The target is a PilZ domain-containing protein from Clostridium. The binding site is a stretch of β-strands with exposed hydrophobic side chains, bordered by loops carrying acidic residues. The binder is a 64-residue minibinder with two helices.

Target sequence: MMITLKKPEKFTKIQRRNFVRVYFLSNILFAVIGNKNGLLDINEDEITFDSGYALDLSAGGIRLSATRDLYLGDIIMMNIPVKEENLSLKGKVVRVEKDENNKGIYGICFIDIDNKTVDKIMRILFQIMREQRKLGIEGD

Starting binder: MRRRRRRRRKKKKMKRLKKKLYKKKAKALSKIIKNSGGASAEEIRERVKAAESLLENLVKFLAQ

The predicted pose of the binder on its target:
């Protein structure tokens, strides 16, 4: 019964773009660098750093809670601290929602991500899952 | 066009981008520090590190 550490290897082998998603809360910094019409020109446009919370993580993206207004097609650069790592990623806003206080909750899809980074995210995700199972052993 | 010429233009563009983003970094970091009244020195240091990392990645991305 193991395990948990034994994550489903066969599943992972068959479906590399895994849809494993873990809930966690991480305060991130991000910058809007473009929109559906193209990248911003930093000589003409002001780029600001904004704060928000990543509410979950998968190899394909995050859900982001932020007070900065974001729109479908916006391109952002983010730093996501997770497990002694800082993931530096580019993403696109693919979903816009609001919470009960009218604060934005945004679906962010990672873009232009290389295989090395995907592999790092996968390792981090499995590490988080293992640790979450240890904490929930009694309740499971 | 020659490859060397394109490389020099790209490098010069990156230098200007870096300078401009550095100025914006200083403004953003000052705002973070001002809003961190009561925050520990470690928290402020971590926020500064995160902003510097994001700036560095922005410069690399925009220079492509």
């Amino acid at each position: 019964m193991m395990i948990t550490l034994k994550k489903p290897e066969k599943f992972t082998k068959i479906q590399r773009r895994n849809f494993v998603r873990v809930y966690f809360l991480s305060n991130i910094l991000f910058a809007v660098i473009g929109n559906k019409n193209g990248l911003l020109d930093i000589n003409e446009d002001e780029i600001t750093f904004d704060s928000g919370y990543a509410l979950d993580l998968s190899a394909g993206g995050i859900r982001l809670s932020a007070t900065r207004d974001l729109y479908l097609g916006d391109i952002i650069m983010m730093n996501i601290p997770v497990k002694e790592e800082n993931l530096s990623l580019k993403g696109k806003v693919v979903r816009v929602e609001k919470d009960e206080n009218n604060k934005g909750i945004y679906g962010i899809c990672f873009i232009d991500i290389d295989n090395k980074t995907v592999d790092k995210i996968m390792r981090i995700l499995f590490q988080i899952m293992r640790e979450q199972r240890k904490l929930g052993i009694e309740g499971d | 066009m020659r490859r060397r010429r394109r490389r020099r233009r790209k490098k010069k563009k990156m230098k200007r981008l870096k300078k401009k983003l550095y100025k914006k970094k200083a403004k953003a970091l000052s705002k973070i520090i001002k809003n961190s009244g009561g925050a520990s020195a470690e928290e402020i240091r971590e926020r500064v590190k995160a902003a510097e990392s994001l700036l560095e990645n922005l410069v690399k991305f925009l220079a492509q």

All structures and binding effects described here are computed predictions, and none has been measured. Each step mutates the parent, meaning the best binder so far. At the start, the binder's second helix lays Leu54 and Leu58 against the strands around target Phe49 and Met77, while its first helix runs beside the loop containing target Ile42.

## Step 1

Problem: Would the S30A, E42K, R47Q variant bind more weakly than the parent, or more strongly?

Solution: Much more strongly, the prediction says, and it becomes the parent. Binder Glu42 has no steady contact, whereas Lys42 forms a salt bridge with target Glu84. Binder Arg47 only grazes target Leu29, whereas Gln47 hydrogen-bonds to the backbone of target Asn27. Binder position 30 has no steady partner either way. The new polar contacts plausibly help, but the whole binder shifts too, and no single mutation can take the credit.

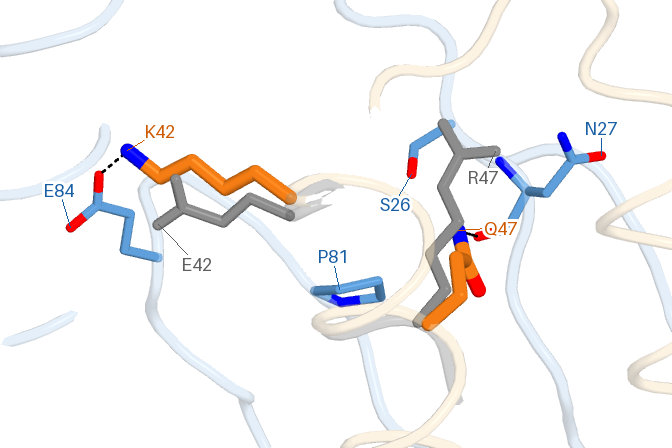
R47Q and E42K near target Asn27 and Glu84, with the old binder overlaid on the new pose, old side chains gray, new ones orange and target residues blue. The close-ups each come from a single predicted structure, whose polar contacts are dashed; the text goes by what most predictions agree on, which may be fewer bonds.

## Step 2

Problem: Is the N35W, S36Q, S53L variant a stronger binder?

Solution: No, it is predicted to be weaker, and the parent stays. Binder Leu53 rests against target Asn86 but cannot make serine's hydrogen bond. S36Q gives up a hydrogen bond to target Asn27, and binder Trp35, like the asparagine before it, finds no partner. Binder Leu54 also loses packing against target Asn79, and binder Leu58 against target Ile47, so several causes are possible.

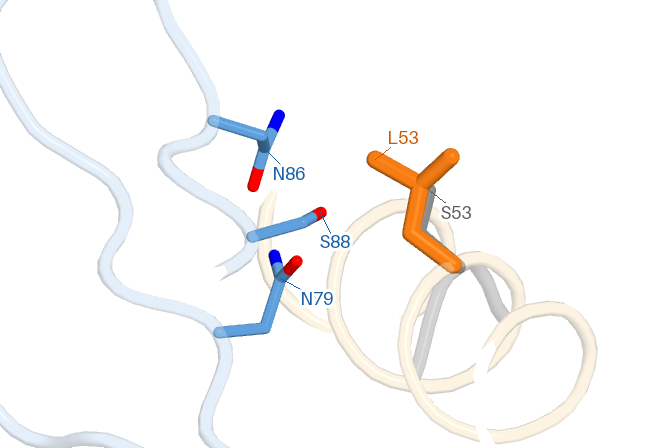
S53L beside target Asn79, Asn86 and Ser88.

## Step 3

Problem: What happens to binding when the binder carries L21F?

Solution: Predicted binding deteriorates sharply, and the mutation is dropped. Binder Leu21 nestles against target Ile47 and Phe49, but the variant cannot be placed reliably. Phenylalanine is also hydrophobic, so its larger, rigid ring is the likely difficulty.

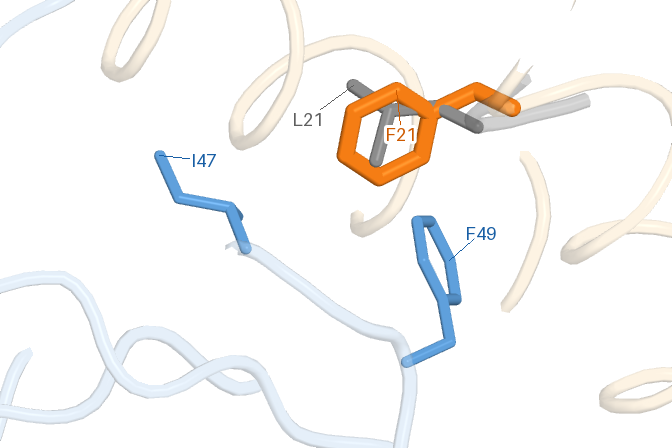
L21F overlaid on the parent's pose, with target Ile47 and Phe49.

## Step 4

Problem: Would L21W, Q47E and A50L leave the binder binding any differently?

Solution: Yes, far more weakly in the model, so the parent stays. In the parent, these positions meet target Ile47 and Phe49, Asn27, and Pro81, respectively; the variant has no dependable binding mode. Tryptophan may repeat the crowding suspected for L21F, though the other mutations could contribute.

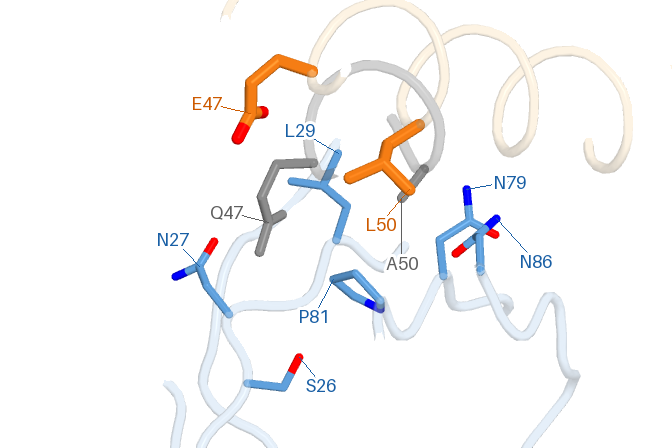
A50L and Q47E near target Asn27, Leu29 and Pro81.

## Step 5

Problem: Is K25Q a gain-of-affinity mutation?

Solution: No, predicted affinity is about unchanged, and the parent is kept. Binder Gln25 retains lysine's contact with target Phe49 and adds target Leu29. Binder Lys24 gains hydrogen bonds to the target's loop backbone, while binder Ser36 loses its bond to target Asn27 and binder Leu55 leaves target Phe49. The gains and losses may cancel.

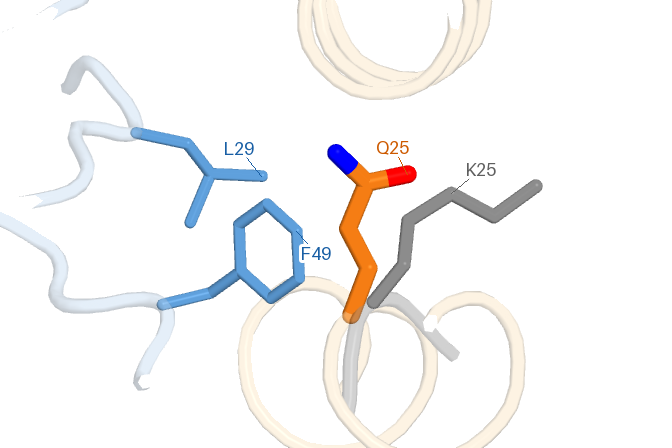
K25Q beside target Leu29 and Phe49.

## Step 6

Problem: How does the L21I, Q47L, L54G variant bind compared with the parent?

Solution: It is predicted to bind far more weakly and is discarded. Binder Leu54 sits at the heart of the site, against target Leu29, Phe30, Phe49, Met77, Met78 and Asn79. Glycine removes that side chain and tends to destabilize helices. This could explain why the variant finds no clear placement, although two other contact residues change with it.

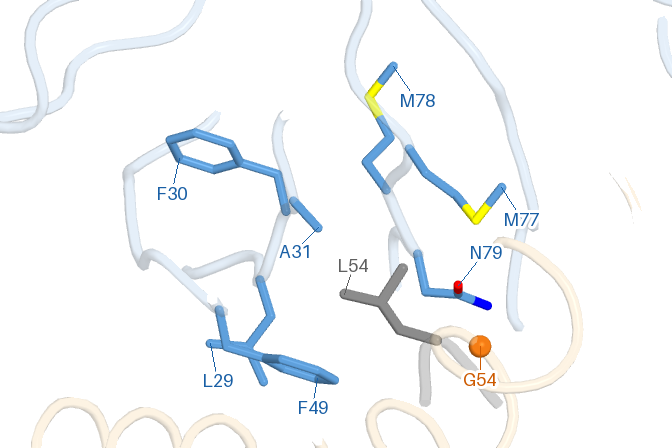
L54G overlaid on the parent's pose, among target Leu29, Phe49, Met77 and Asn79.

## Step 7

Problem: Would the K24R, L29F, L54Q, L58Y variant be weaker than the parent, or stronger?

Solution: Much weaker, by prediction, and it is set aside. Binder Lys24 and Leu29 only brush the target, but binder Leu58 extends the central patch across target Ala31, Ile47, Phe49 and Met77. The variant's contacts are uncertain; placing polar groups where both central leucines sit probably spoils the hydrophobic fit.

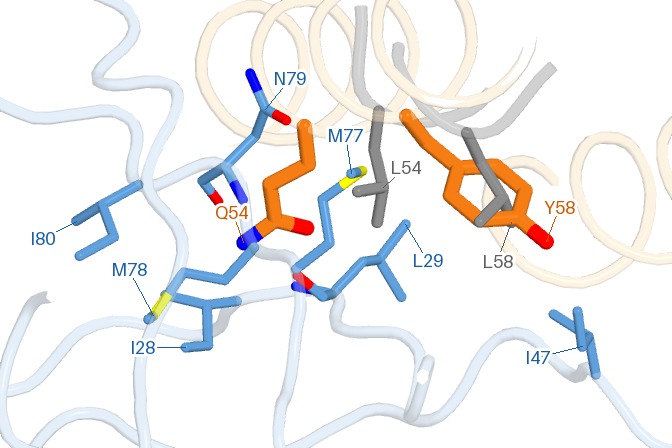
L54Q and L58Y overlaid on the parent's pose, near target Leu29, Ile47 and Met77.

## Step 8

Problem: Is the L17V, Q47S, L54F, L58D variant a stronger binder?

Solution: No, it is computed to be far weaker, and the parent stands. No trustworthy complex emerges. Aspartate at binder position 58 would bury a charge on a hydrophobic surface, and phenylalanine may overfill the space at binder position 54. Shortening binder Gln47 and the lightly engaged Leu17 has no separable effect here.

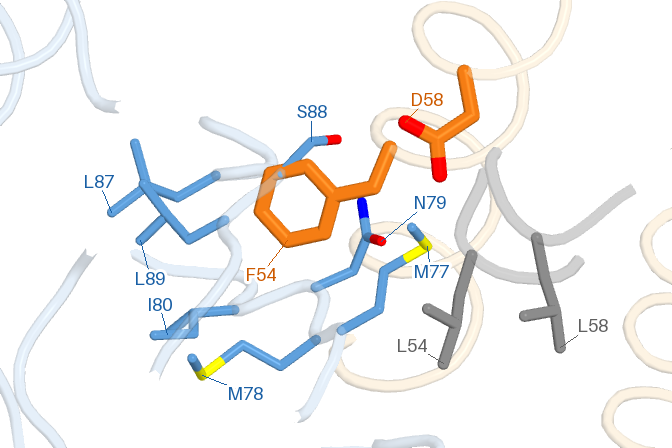
L54F and L58D overlaid on the parent's pose, near target Met77, Asn79 and Ser88.

## Step 9

Problem: What happens to binding with K10M, Q47L and L54P?

Solution: Modelled binding deteriorates greatly, and none is kept. Binder Lys10 has no steady contact to lose, but Q47L removes the amide facing target Asn27. Proline replaces the central leucine and probably distorts the second helix, though the variant's placement is too uncertain to confirm this.

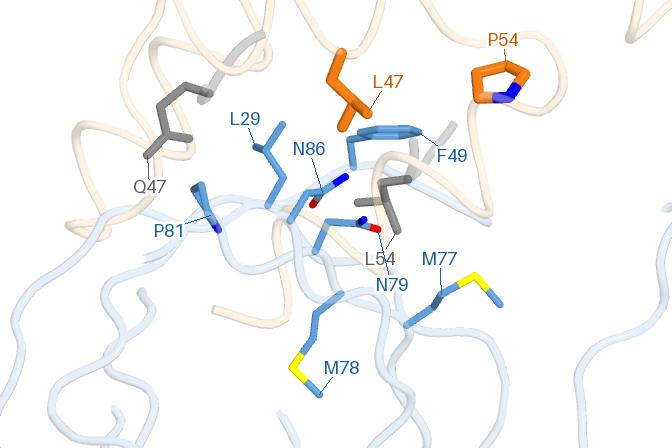
L54P and Q47L overlaid on the parent's pose, near target Leu29, Asn79 and Pro81.

## Step 10

Problem: Would K25Y, N57A and Q64L make any difference to binding?

Solution: Yes, predicted binding is weaker, so the parent remains. N57A removes a hydrogen bond to target Ser88, a plausible cost. Binder position 25 still touches target Phe49, and binder position 64 stays unengaged. Packing also changes elsewhere, with binder Leu58 leaving target Ala31, so the cause is not isolated.

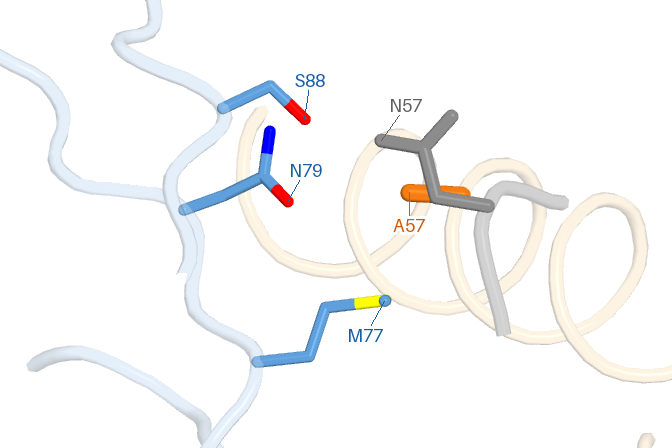
N57A beside target Met77, Asn79 and Ser88.

## Step 11

Problem: Do K13S, A28Y and L29I together raise affinity?

Solution: No, they greatly reduce predicted affinity and are dropped. In the parent, binder Lys13 touches target Asn43, binder Ala28 lies against target Phe49, and binder Leu29 skims the surface. The variant has no well-defined position on the target, perhaps because tyrosine cannot fit where alanine does.

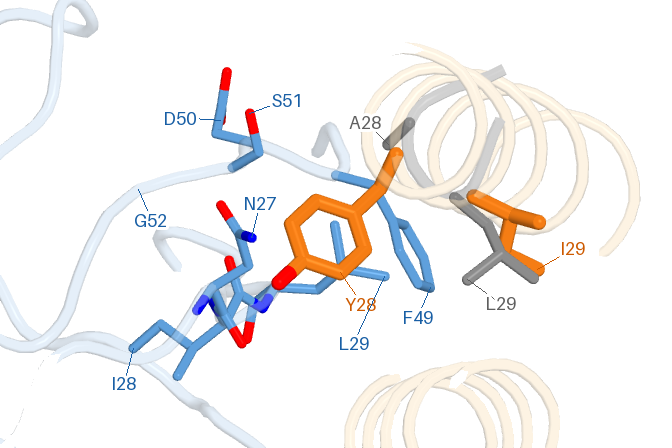
A28Y and L29I overlaid on the parent's pose, near target Leu29, Phe49 and Ser51.

## Step 12

Problem: How does the L55V variant bind compared with the parent?

Solution: It is predicted to bind more weakly, so leucine stays. Both side chains reach target Phe49, so that contact does not explain the result. Valine is shorter and less suited to helices, and may alter how the helix sits: binder Leu58 loses contact with target Ile47.

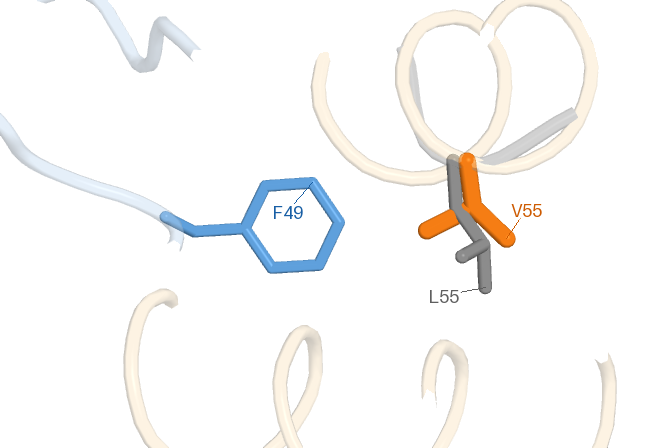
L55V beside target Phe49.

## Step 13

Problem: Would the K20Q, A28K, E46D, L54F variant bind more weakly or more strongly?

Solution: Far more weakly, as modelled, and it is discarded. Binder Lys20 and Glu46 lie at the margins, whereas binder Ala28 and Leu54 both press against target Phe49. Enlarging those two may hold the helices off the strands, though no reliable complex is available to show it.

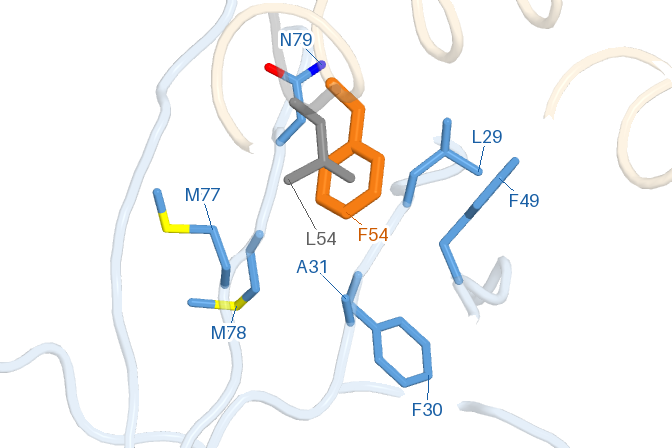
L54F among target Leu29, Phe49, Met77 and Asn79.

## Step 14

Problem: Is the K13E, E46D, L55R variant a stronger binder?

Solution: No, it is expected to be much weaker, and the parent stays. Its placement is unresolved, but the parent suggests reasons. L55R puts a charge where leucine meets target Phe49, K13E brings an acid toward target Asn43 in the acidic loop, and E46D keeps a negative charge near target Glu84.

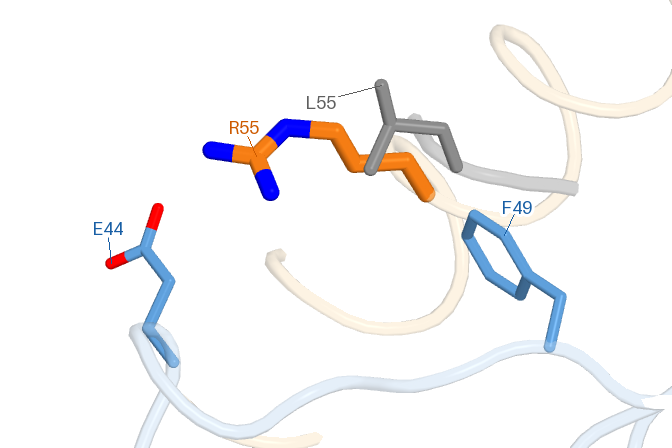
L55R near target Glu44 and Phe49.

## Step 15

Problem: What happens to binding with K24T, A28M, A50S and L58W?

Solution: Predicted binding falls steeply, and all are dropped. The variant settles into no convincing arrangement. A28M and L58W both add bulk against target Phe49, so crowding is a reasonable guess. A50S also makes the contact with target Pro81 more polar, while K24T shortens a lightly engaged side chain.

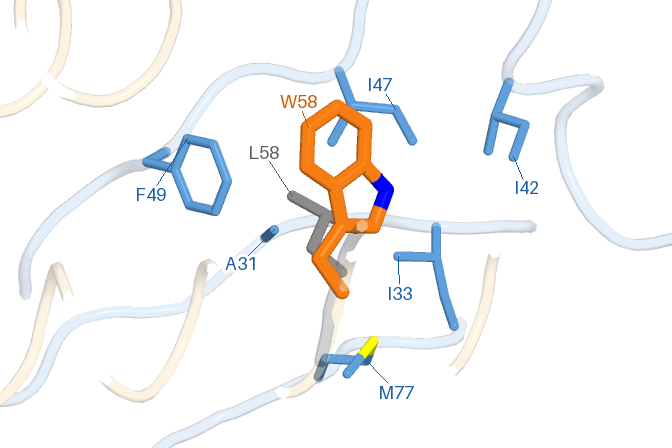
L58W among target Ala31, Ile47, Phe49 and Met77.

## Step 16

Problem: Would S36N, E46A, K49R and E56Q leave the binder binding any differently?

Solution: Yes, more strongly by prediction, and this variant becomes the parent. Binder Glu46 sits near the like-charged target Glu84, whereas Ala46 is neutral and lightly touches target Pro81. Relief of repulsion is a plausible but unisolated cause. K49R stays at the fringe of target Asn86, and E56Q makes no steady contact. The gain comes even though S36N loses the hydrogen bond to target Asn27 and binder Lys42 loses packing against target Glu84.

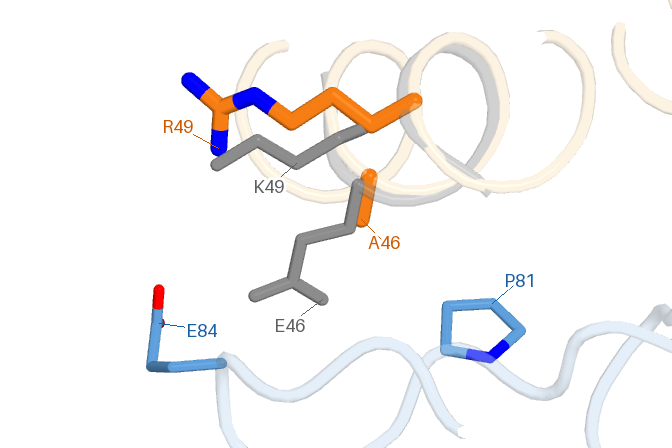
E46A and K49R near target Pro81 and Glu84.

## Step 17

Problem: Is L17I a gain-of-affinity mutation?

Solution: Yes, predicted affinity improves, and the mutation is carried forward. Binder Leu17 contacts target Ile42, whereas Ile17 lies against target Glu44. Binder Arg16 gains a salt bridge to that glutamate, and binder Lys20 settles against target Glu44 and Asp45. The altered branching may help the basic helix engage the acidic loop.

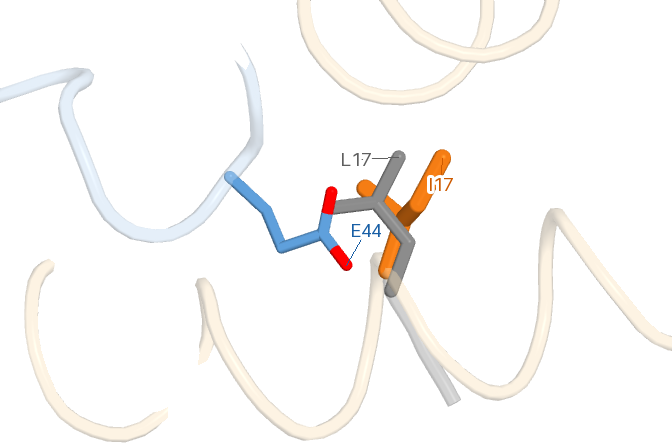
L17I beside target Glu44, with the old binder overlaid on the new pose.

## Step 18

Problem: How does the I32M variant bind compared with the parent?

Solution: It is predicted to bind far more weakly, so isoleucine stays. Binder Ile32 fits against target Asn27, Leu29 and Ser51, while the variant cannot be positioned with confidence. This spot seems to suit a compact, branched side chain better than a long, flexible one.

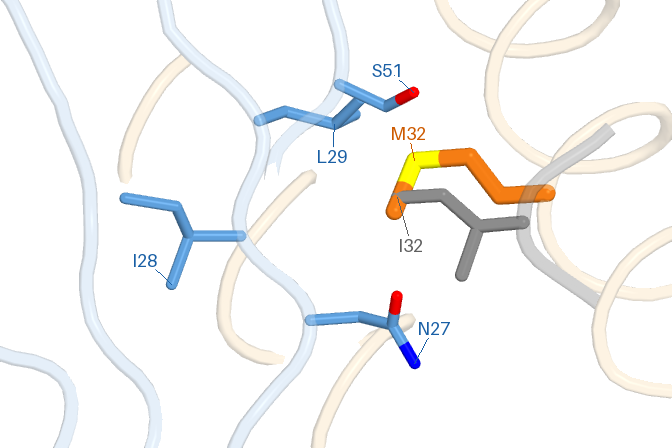
I32M overlaid on the parent's pose, near target Asn27, Leu29 and Ser51.

## What the target wants

The best design comes from step 17 and is predicted to bind far better than the start. It carries L17I, S30A, S36N, E42K, E46A, R47Q, K49R and E56Q.

Final binder: MRRRRRRRRKKKKMKRIKKKLYKKKAKALAKIIKNNGGASAKEIRAQVRAAESLLQNLVKFLAQ

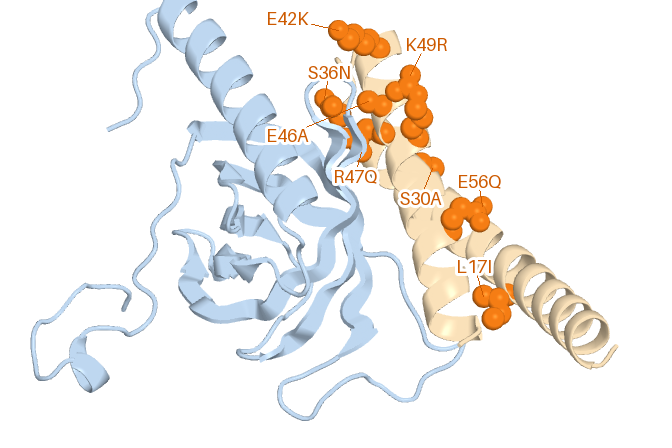
The final complex, with the target pale blue, the binder pale orange and side chains that differ from the start as orange spheres.

The predictions favor a closely fitted aliphatic core. Binder Leu54 and Leu58 cover the strands around target Phe49 and Met77, and binder Leu21, Ala28 and Leu55 surround that same phenylalanine. Binder Ile32, Phe61 and Leu62 extend the hydrophobic patch. Single mutations support keeping binder Leu21, Ile32 and Leu55; the evidence for binder Ala28, Leu54 and Leu58 comes only from combined changes.

At the rim, the favored design uses hydrogen-bonding side chains: binder Gln47, Ser53 and Asn57 pair with target Asn27, Asn86 and Ser88, respectively. Binder Ile17 and the basic Arg16, Lys20 and Lys24 face the loop around target Glu44 and Asp45. Near target Glu84, the favored combinations replace acids at binder positions 42 and 46 with lysine and alanine.

The predictions disfavor variants that put extra bulk, charge, glycine or proline into the core. Even swapping one hydrophobic residue for another there can cost predicted affinity, so shape appears to matter along with hydrophobicity.